Researcher: The target is a type II toxin-antitoxin system PemK/MazF family toxin from Caulobacteraceae.

Target sequence: MTPARGEIWVVAEKGPYTNKPRPALLIQAEGLDDHASLQFCLITSDPEARQDVFFRLPVEPTEANGLEAASTIQIDKVVTIRRDRVQTRCGVLEETLLGEVNAALIAFQGLG

Starting nanobody, numbered sequentially along the chain: EVQLVESGGGLVQAGGSLRLSCVASGITSDLEFMAWYRQPPGNERDWVATIVLEYTLYADSVKGRFTVSRDNAKNTLYLQMNSLEPEDTATYYCWDRLRRIWGQGTLVTVSS

Predicted complex (target, then binder):
Amino acid sequence: MTPARGEIWVVAEKGPYTNKPRPALLIQAEGLDDHASLQFCLITSDPEARQDVFFRLPVEPTEANGLEAASTIQIDKVVTIRRDRVQTRCGVLEETLLGEVNAALIAFQGLG
Amino acid sequence: EVQLVESGGGLVQAGGSLRLSCVASGITSDLEFMAWYRQPPGNERDWVATIVLEYTLYADSVKGRFTVSRDNAKNTLYLQMNSLEPEDTATYYCWDRLRRIWGQGTLVTVSS
Repeated sequence: MTPARGEIWVVAEKGPYTNKPRPALLIQAEGLDDHASLQFCLITSDPEARQDVFFRLPVEPTEANGLEAASTIQIDKVVTIRRDRVQTRCGVLEETLLGEVNAALIAFQGLG
Repeated sequence: EVQLVESGGGLVQAGGSLRLSCVASGITSDLEFMAWYRQPPGNERDWVATIVLEYTLYADSVKGRFTVSRDNAKNTLYLQMNSLEPEDTATYYCWDRLRRIWGQGTLVTVSS
């Protein structure tokens, strides 16, 4: 199964912002299937990560998105993961919320 | 305690203009991540426009005709709607993404 933008996958890459497997939202553009790595926003269920700022987006678990608990999409925690380190697909983020993620990414990275 | 109240809807002829307002009350911080949605009669809510900080995004169906803006001094979100078409007929809602609050809606009817 080829990972697609908007899907939520478990990623197992250690780095400055992650030291255990956790869900992550794929934000890399479509049509880059030959690229060796993928970019994700990390997702956490840690209540301490929820903040009233535009780059921390609350998300509730649904059957579609496959999350197990109330979680936060962390726009400020983008990681690059090798394709061979992307493991299990949890689900797909709802289209409306993905649109809000897109707006937050544009704002956070100054891409307006 | 935090509430969003939309106003400015009404009946307008095709080609006309309306300006919607969404006034936020009971808030203690700026309106950083706001959006407009609309619900046509008998249909689901559709995304219209989003403003995050100073960045704006629009649905393709309204690009070039609608402008979202914000006045934080007045705690007010605006939607300027120009060149209205009958397909723009809907109840328009403002959405505060961070506080996860909807307004009550304001009806816009565009007659041909």

Modeller: All structures and binding effects here are predicted by computation, and none is measured.

Researcher: What does Trp95Tyr/Leu98Ile do in the binder's CDR3?

Modeller: Predicted affinity is about the same, so the starting design remains the current lead. Trp95 hydrogen-bonds to the target's Glu100, which tyrosine only grazes. Ile98 keeps leucine's contacts with target Val53 and Phe54 and adds Asp52. The two changes may offset each other, or both may matter little.

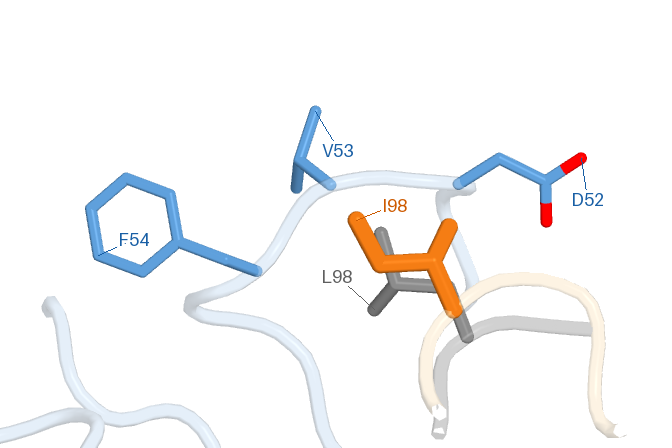
Binder Leu98Ile beside target Asp52, Val53 and Phe54, with the old side chain gray, the new one orange and target residues blue. Only one of the repeated predictions is pictured each time, with dashes for its possible hydrogen bonds; the text counts only contacts that most of the models share.

Researcher: And Tyr55Arg/Leu57Ile in CDR2?

Modeller: The pair is predicted to weaken binding. Binder Tyr55 lies against target Ile106, Ala107, Gly110 and Gly112, and binder Leu57 against Ala103 and Ile106. The variant has no reliable pose. A charged arginine may suit this nonpolar patch poorly, but isoleucine's different branching could also be responsible.

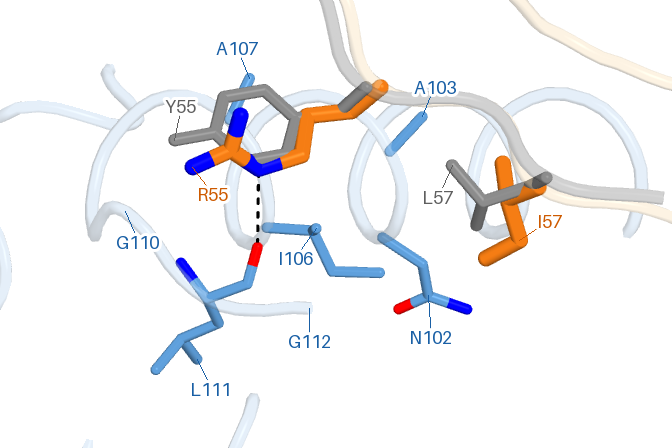
Binder Tyr55Arg/Leu57Ile near target Ala103, Ile106, Ala107, Gly110 and Gly112.

Researcher: What about Phe33Ala in CDR1?

Modeller: This design is less likely to bind, by the model. The binder's ring touches target Phe54, Leu57, Glu100, Ala103 and Ala104. Alanine's methyl group probably leaves much of that space empty, though the variant cannot be placed with confidence.

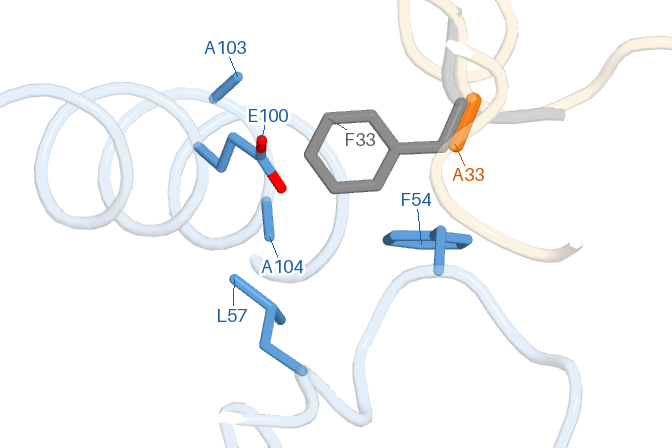
Binder Phe33Ala with target Phe54, Leu57, Glu100, Ala103 and Ala104.

Researcher: How does Leu53Phe in CDR2 fare?

Modeller: Predicted affinity is lower. Binder Leu53 rests on the target's Phe54. Two aromatic rings can pack well together, but no dependable pose emerges here, so I can only suggest that the larger, flatter side chain fits badly.

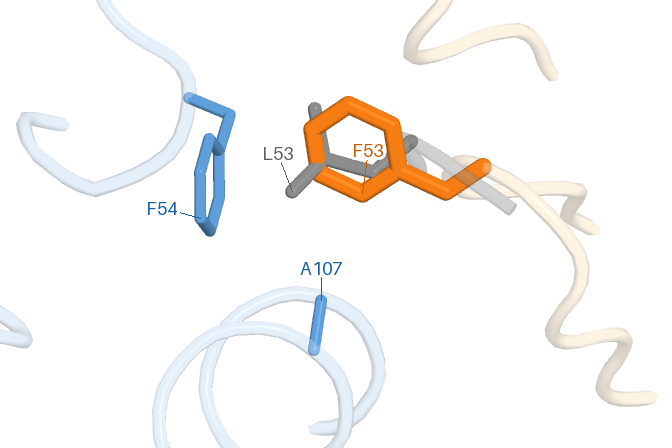
Binder Leu53Phe near target Phe54 and Ala107.

Researcher: What happens with Leu57Tyr in the same loop?

Modeller: It is predicted to destabilize the complex. Leucine meets Ala103 and Ile106 on a target helix, while the tyrosine variant's position is uncertain. Tyrosine brings both a ring and a hydroxyl to this nonpolar surface, and this design cannot separate their effects.

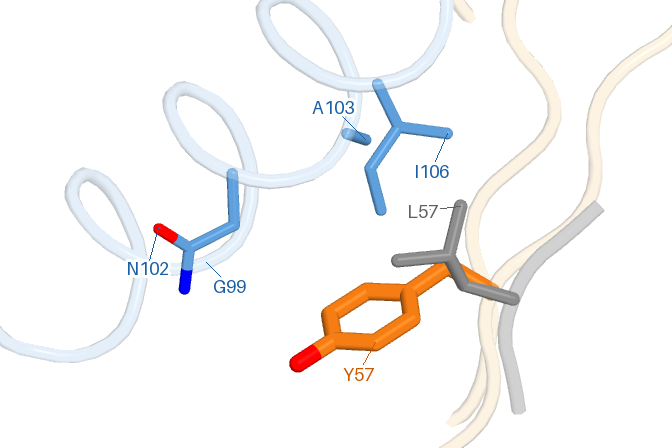
Binder Leu57Tyr near target Gly99, Asn102, Ala103 and Ile106.

Researcher: And Asp30Asn/Leu98Met, in CDR1 and CDR3?

Modeller: Predicted binding is essentially unchanged, and the current lead stays. Binder position 30 makes no lasting contact with either side chain. Met98 touches target Asp52 as well as leucine's partners, Val53 and Phe54, much as isoleucine does. This loop seems to accept several medium-sized hydrophobic residues.

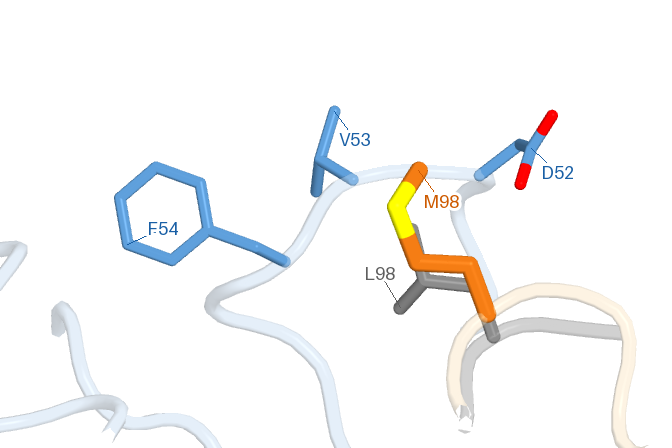
Binder Leu98Met beside target Asp52, Val53 and Phe54.

Researcher: What about Thr50Gln/Arg100Leu, in CDR2 and CDR3?

Modeller: Together they are predicted to diminish binding. Binder Thr50 just brushes target Ala103. Binder Arg100 touches Pro58 and forms a salt bridge with Glu60, but also sits near the target's like-charged Arg50. Leucine removes both charge interactions, and glutamine needs more room than threonine. With no trustworthy pose, I cannot assign the loss to either.

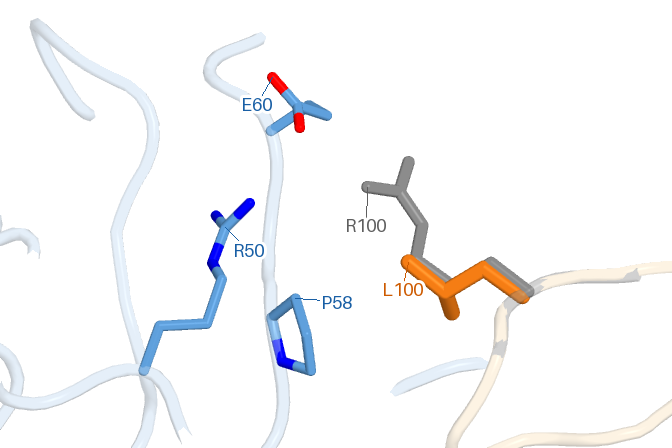
Binder Arg100Leu, laid onto the earlier design's pose, near target Arg50, Pro58 and Glu60.

Researcher: How about Asp30Asn/Glu54Gly, in CDR1 and CDR2?

Modeller: Predicted affinity drops. Neither original binder residue touches the target consistently, and the variant's pose is unresolved, so contacts do not explain this. Glycine might loosen CDR2, and the pair also removes two negative charges.

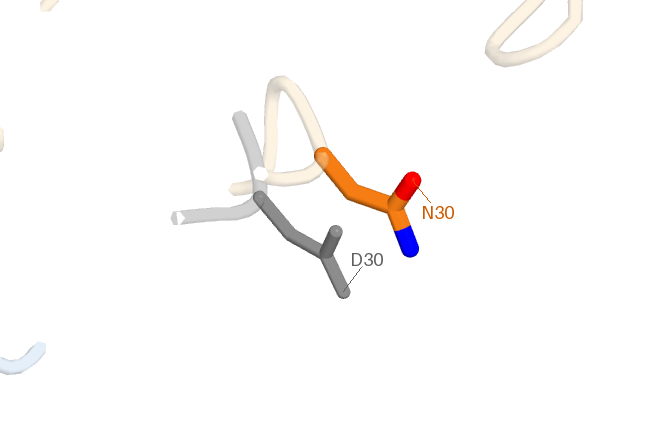
Binder Asp30Asn, with no target residue close enough to be drawn.

Researcher: What does Leu57Phe do in CDR2?

Modeller: It is predicted to boost binding greatly, and this design becomes the current lead. Phenylalanine meets the same target residues as leucine, Ala103 and Ile106, plausibly covering them better. Since tyrosine does worse here, its hydroxyl looks like the liability.

The interface also shifts. Binder Glu32 now lies against target Phe54 and hydrogen-bonds to its backbone, and binder Leu98 reaches Asp52. Meanwhile, binder Phe33 leaves Ala103 and Ala104, and Trp95 loses its hydrogen bond to Glu100.

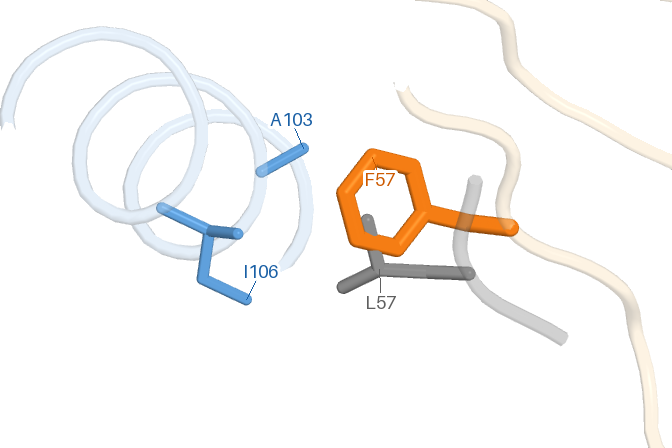
Binder Leu57Phe against target Ala103 and Ile106.

Researcher: From that design, what about Phe33Tyr in CDR1?

Modeller: Predicted affinity is lower than the current lead's. Tyrosine keeps the contacts with target Phe54, Leu57 and Glu100 and adds a hydrogen bond to Glu100's backbone. Elsewhere, binder Arg99 gains packing with Asp52, while Arg97 loses it with Pro58. The new bond may not repay the cost of taking a hydroxyl out of water and fitting it in.

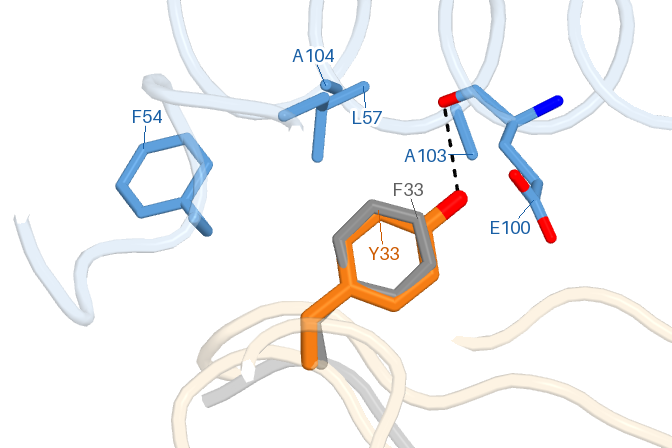
Binder Phe33Tyr with target Phe54, Leu57, Glu100, Ala103 and Ala104.

Researcher: And Trp95Ala/Arg99Tyr in CDR3?

Modeller: That design is far less likely to bind, by the model. In the current lead, Trp95 hardly reaches target Glu100, while binder Arg99 forms a salt bridge with Asp52. The variant has no convincing pose. Tyrosine cannot replace the charge pairing, and removing tryptophan's bulk may deprive the loop of support. Either or both could matter.

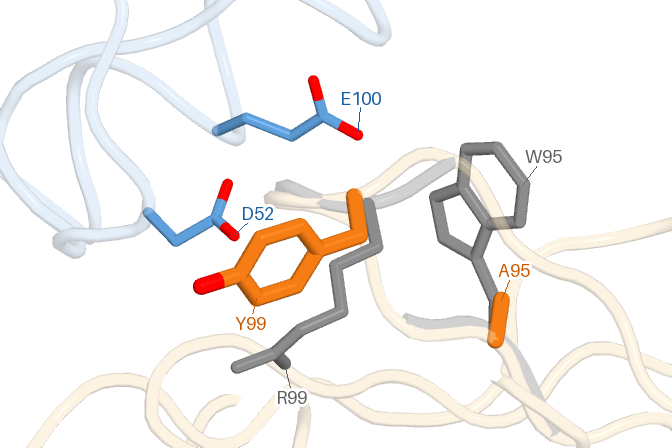
Binder Trp95Ala/Arg99Tyr, laid onto the earlier design's pose, near target Asp52 and Glu100.

Researcher: How does Phe33Val/Leu53Ile, in CDR1 and CDR2, compare?

Modeller: The pair is predicted to strengthen binding, and both substitutions join Phe57 in the current lead. Val33 keeps target Phe54 but gives up Leu57 and Glu100. Ile53 keeps Phe54 and adds Ala107. Elsewhere on the binder, framework Trp47 gains contact with Thr96, Val52 trades Ala107 for Ala104, Tyr55 trades Gly110 for Ala103, and Phe57 leaves Ile106.

Compact, branched side chains may let the binder settle differently along the helix, with valine retaining some bulk that alanine lacks. Neither substitution can be credited alone.

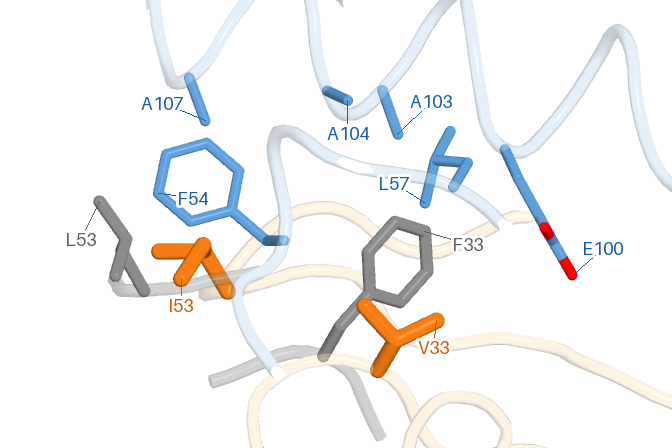
Binder Phe33Val/Leu53Ile with target Phe54, Leu57, Glu100, Ala103, Ala104 and Ala107.

Researcher: What happens with Phe57Thr in CDR2?

Modeller: It is predicted to diminish binding. The ring now lies over target Gly99 and Glu100, whereas threonine reaches only Gly99. Binder Thr50 picks up Glu100, but binder Asp60 comes near the target's similarly charged Glu95. Lost coverage and that repulsion are both plausible causes.

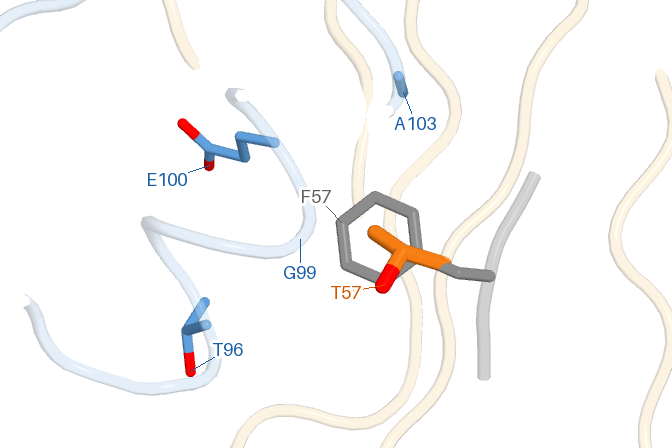
Binder Phe57Thr near target Thr96, Gly99, Glu100 and Ala103.

Researcher: And Arg100Asp in CDR3?

Modeller: Predicted affinity is higher, so Asp100 is carried into the current lead. The binder's arginine pairs with target Glu60 but lies close to target Arg50, and aspartate makes no persistent contact. Relieving that repulsion may be worth more than an exposed salt bridge. The earlier leucine also removes the positive charge, but comes with Thr50Gln in a different background, so it is not a clean comparison.

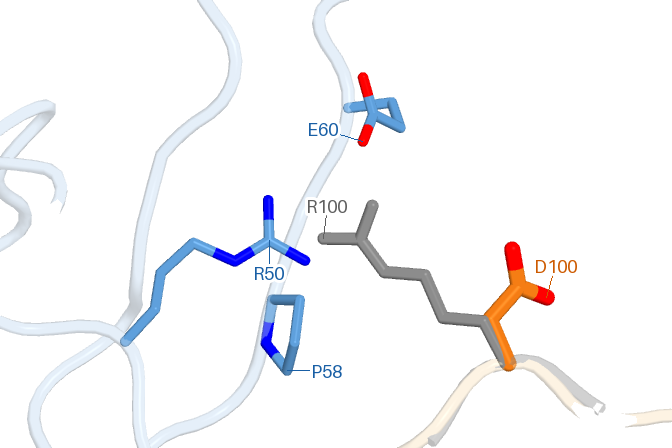
Binder Arg100Asp near target Arg50, Pro58 and Glu60.

Researcher: What does Phe57Leu do in this version of CDR2?

Modeller: Restoring leucine is predicted to destabilize the complex. In the current lead, phenylalanine spans target Thr96, Gly99, Glu100 and Ala103, while leucine touches only Gly99. Glycine has no side chain, so it leaves a flat stretch of helix that a broad ring probably covers better.

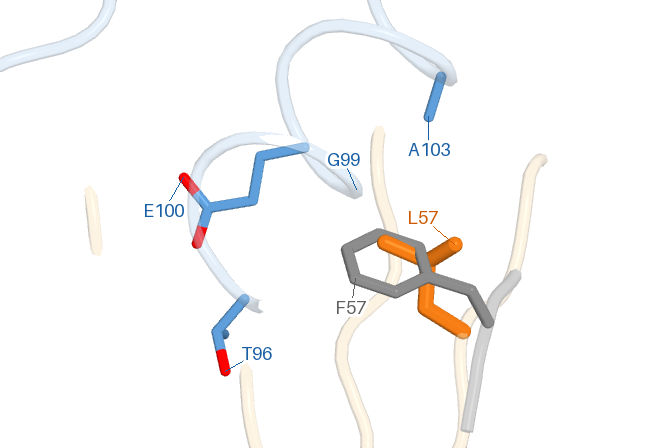
Binder Phe57Leu near target Thr96, Gly99, Glu100 and Ala103.

Researcher: What about Tyr55Asn in CDR2?

Modeller: Predicted affinity holds roughly level, and the current lead keeps tyrosine. Its ring contacts target Ala103, Ile106, Ala107 and Gly112. Asparagine retains the first two and hydrogen-bonds to Ala103's backbone, which may compensate for the lost packing.

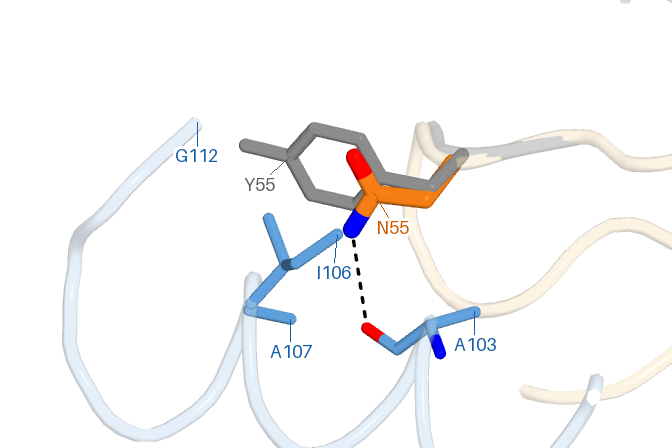
Binder Tyr55Asn with target Ala103, Ile106, Ala107 and Gly112.

Researcher: Which design is best overall?

Modeller: The one carrying Phe33Val/Leu53Ile/Leu57Phe/Arg100Asp. Its predicted affinity is much higher than the starting design's, and its interface is modelled with confidence.

Final sequence: EVQLVESGGGLVQAGGSLRLSCVASGITSDLEVMAWYRQPPGNERDWVATIVIEYTFYADSVKGRFTVSRDNAKNTLYLQMNSLEPEDTATYYCWDRLRDIWGQGTLVTVSS

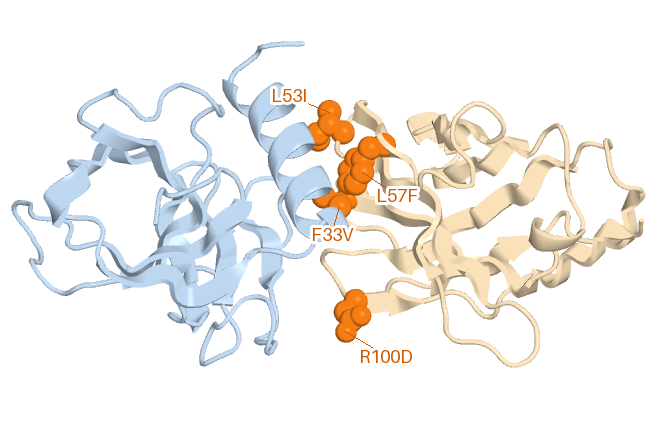
The whole final complex, with the target pale blue, the binder pale orange and the side chains that differ from the start as orange spheres.

Researcher: What does this target want from a binder?

Modeller: The predictions favor close, mostly nonpolar packing on the target's Phe54 loop and its helix from Thr96 to Ala107. On the binder, position 57 does best with phenylalanine lying along that helix, next to Trp47's contact with Thr96. Compact Val33, Val52 and Ile53 gather around target Phe54. Position 55 accepts tyrosine or asparagine, and position 98 appears to tolerate leucine, isoleucine or methionine.

Polar contacts complete the modelled interface. Binder Glu32 hydrogen-bonds to the backbone of Phe54, and binder Arg97 bonds to the backbone of Pro58 and forms a salt bridge with target Glu100, though neither binder residue is varied here. At binder position 100, near target Arg50, aspartate is favored over arginine.

The predictions argue against tyrosine at binder positions 33 and 57, alanine at 33, phenylalanine at 53, smaller residues in place of Phe57, and replacing Trp95 and Arg99 together with alanine and tyrosine.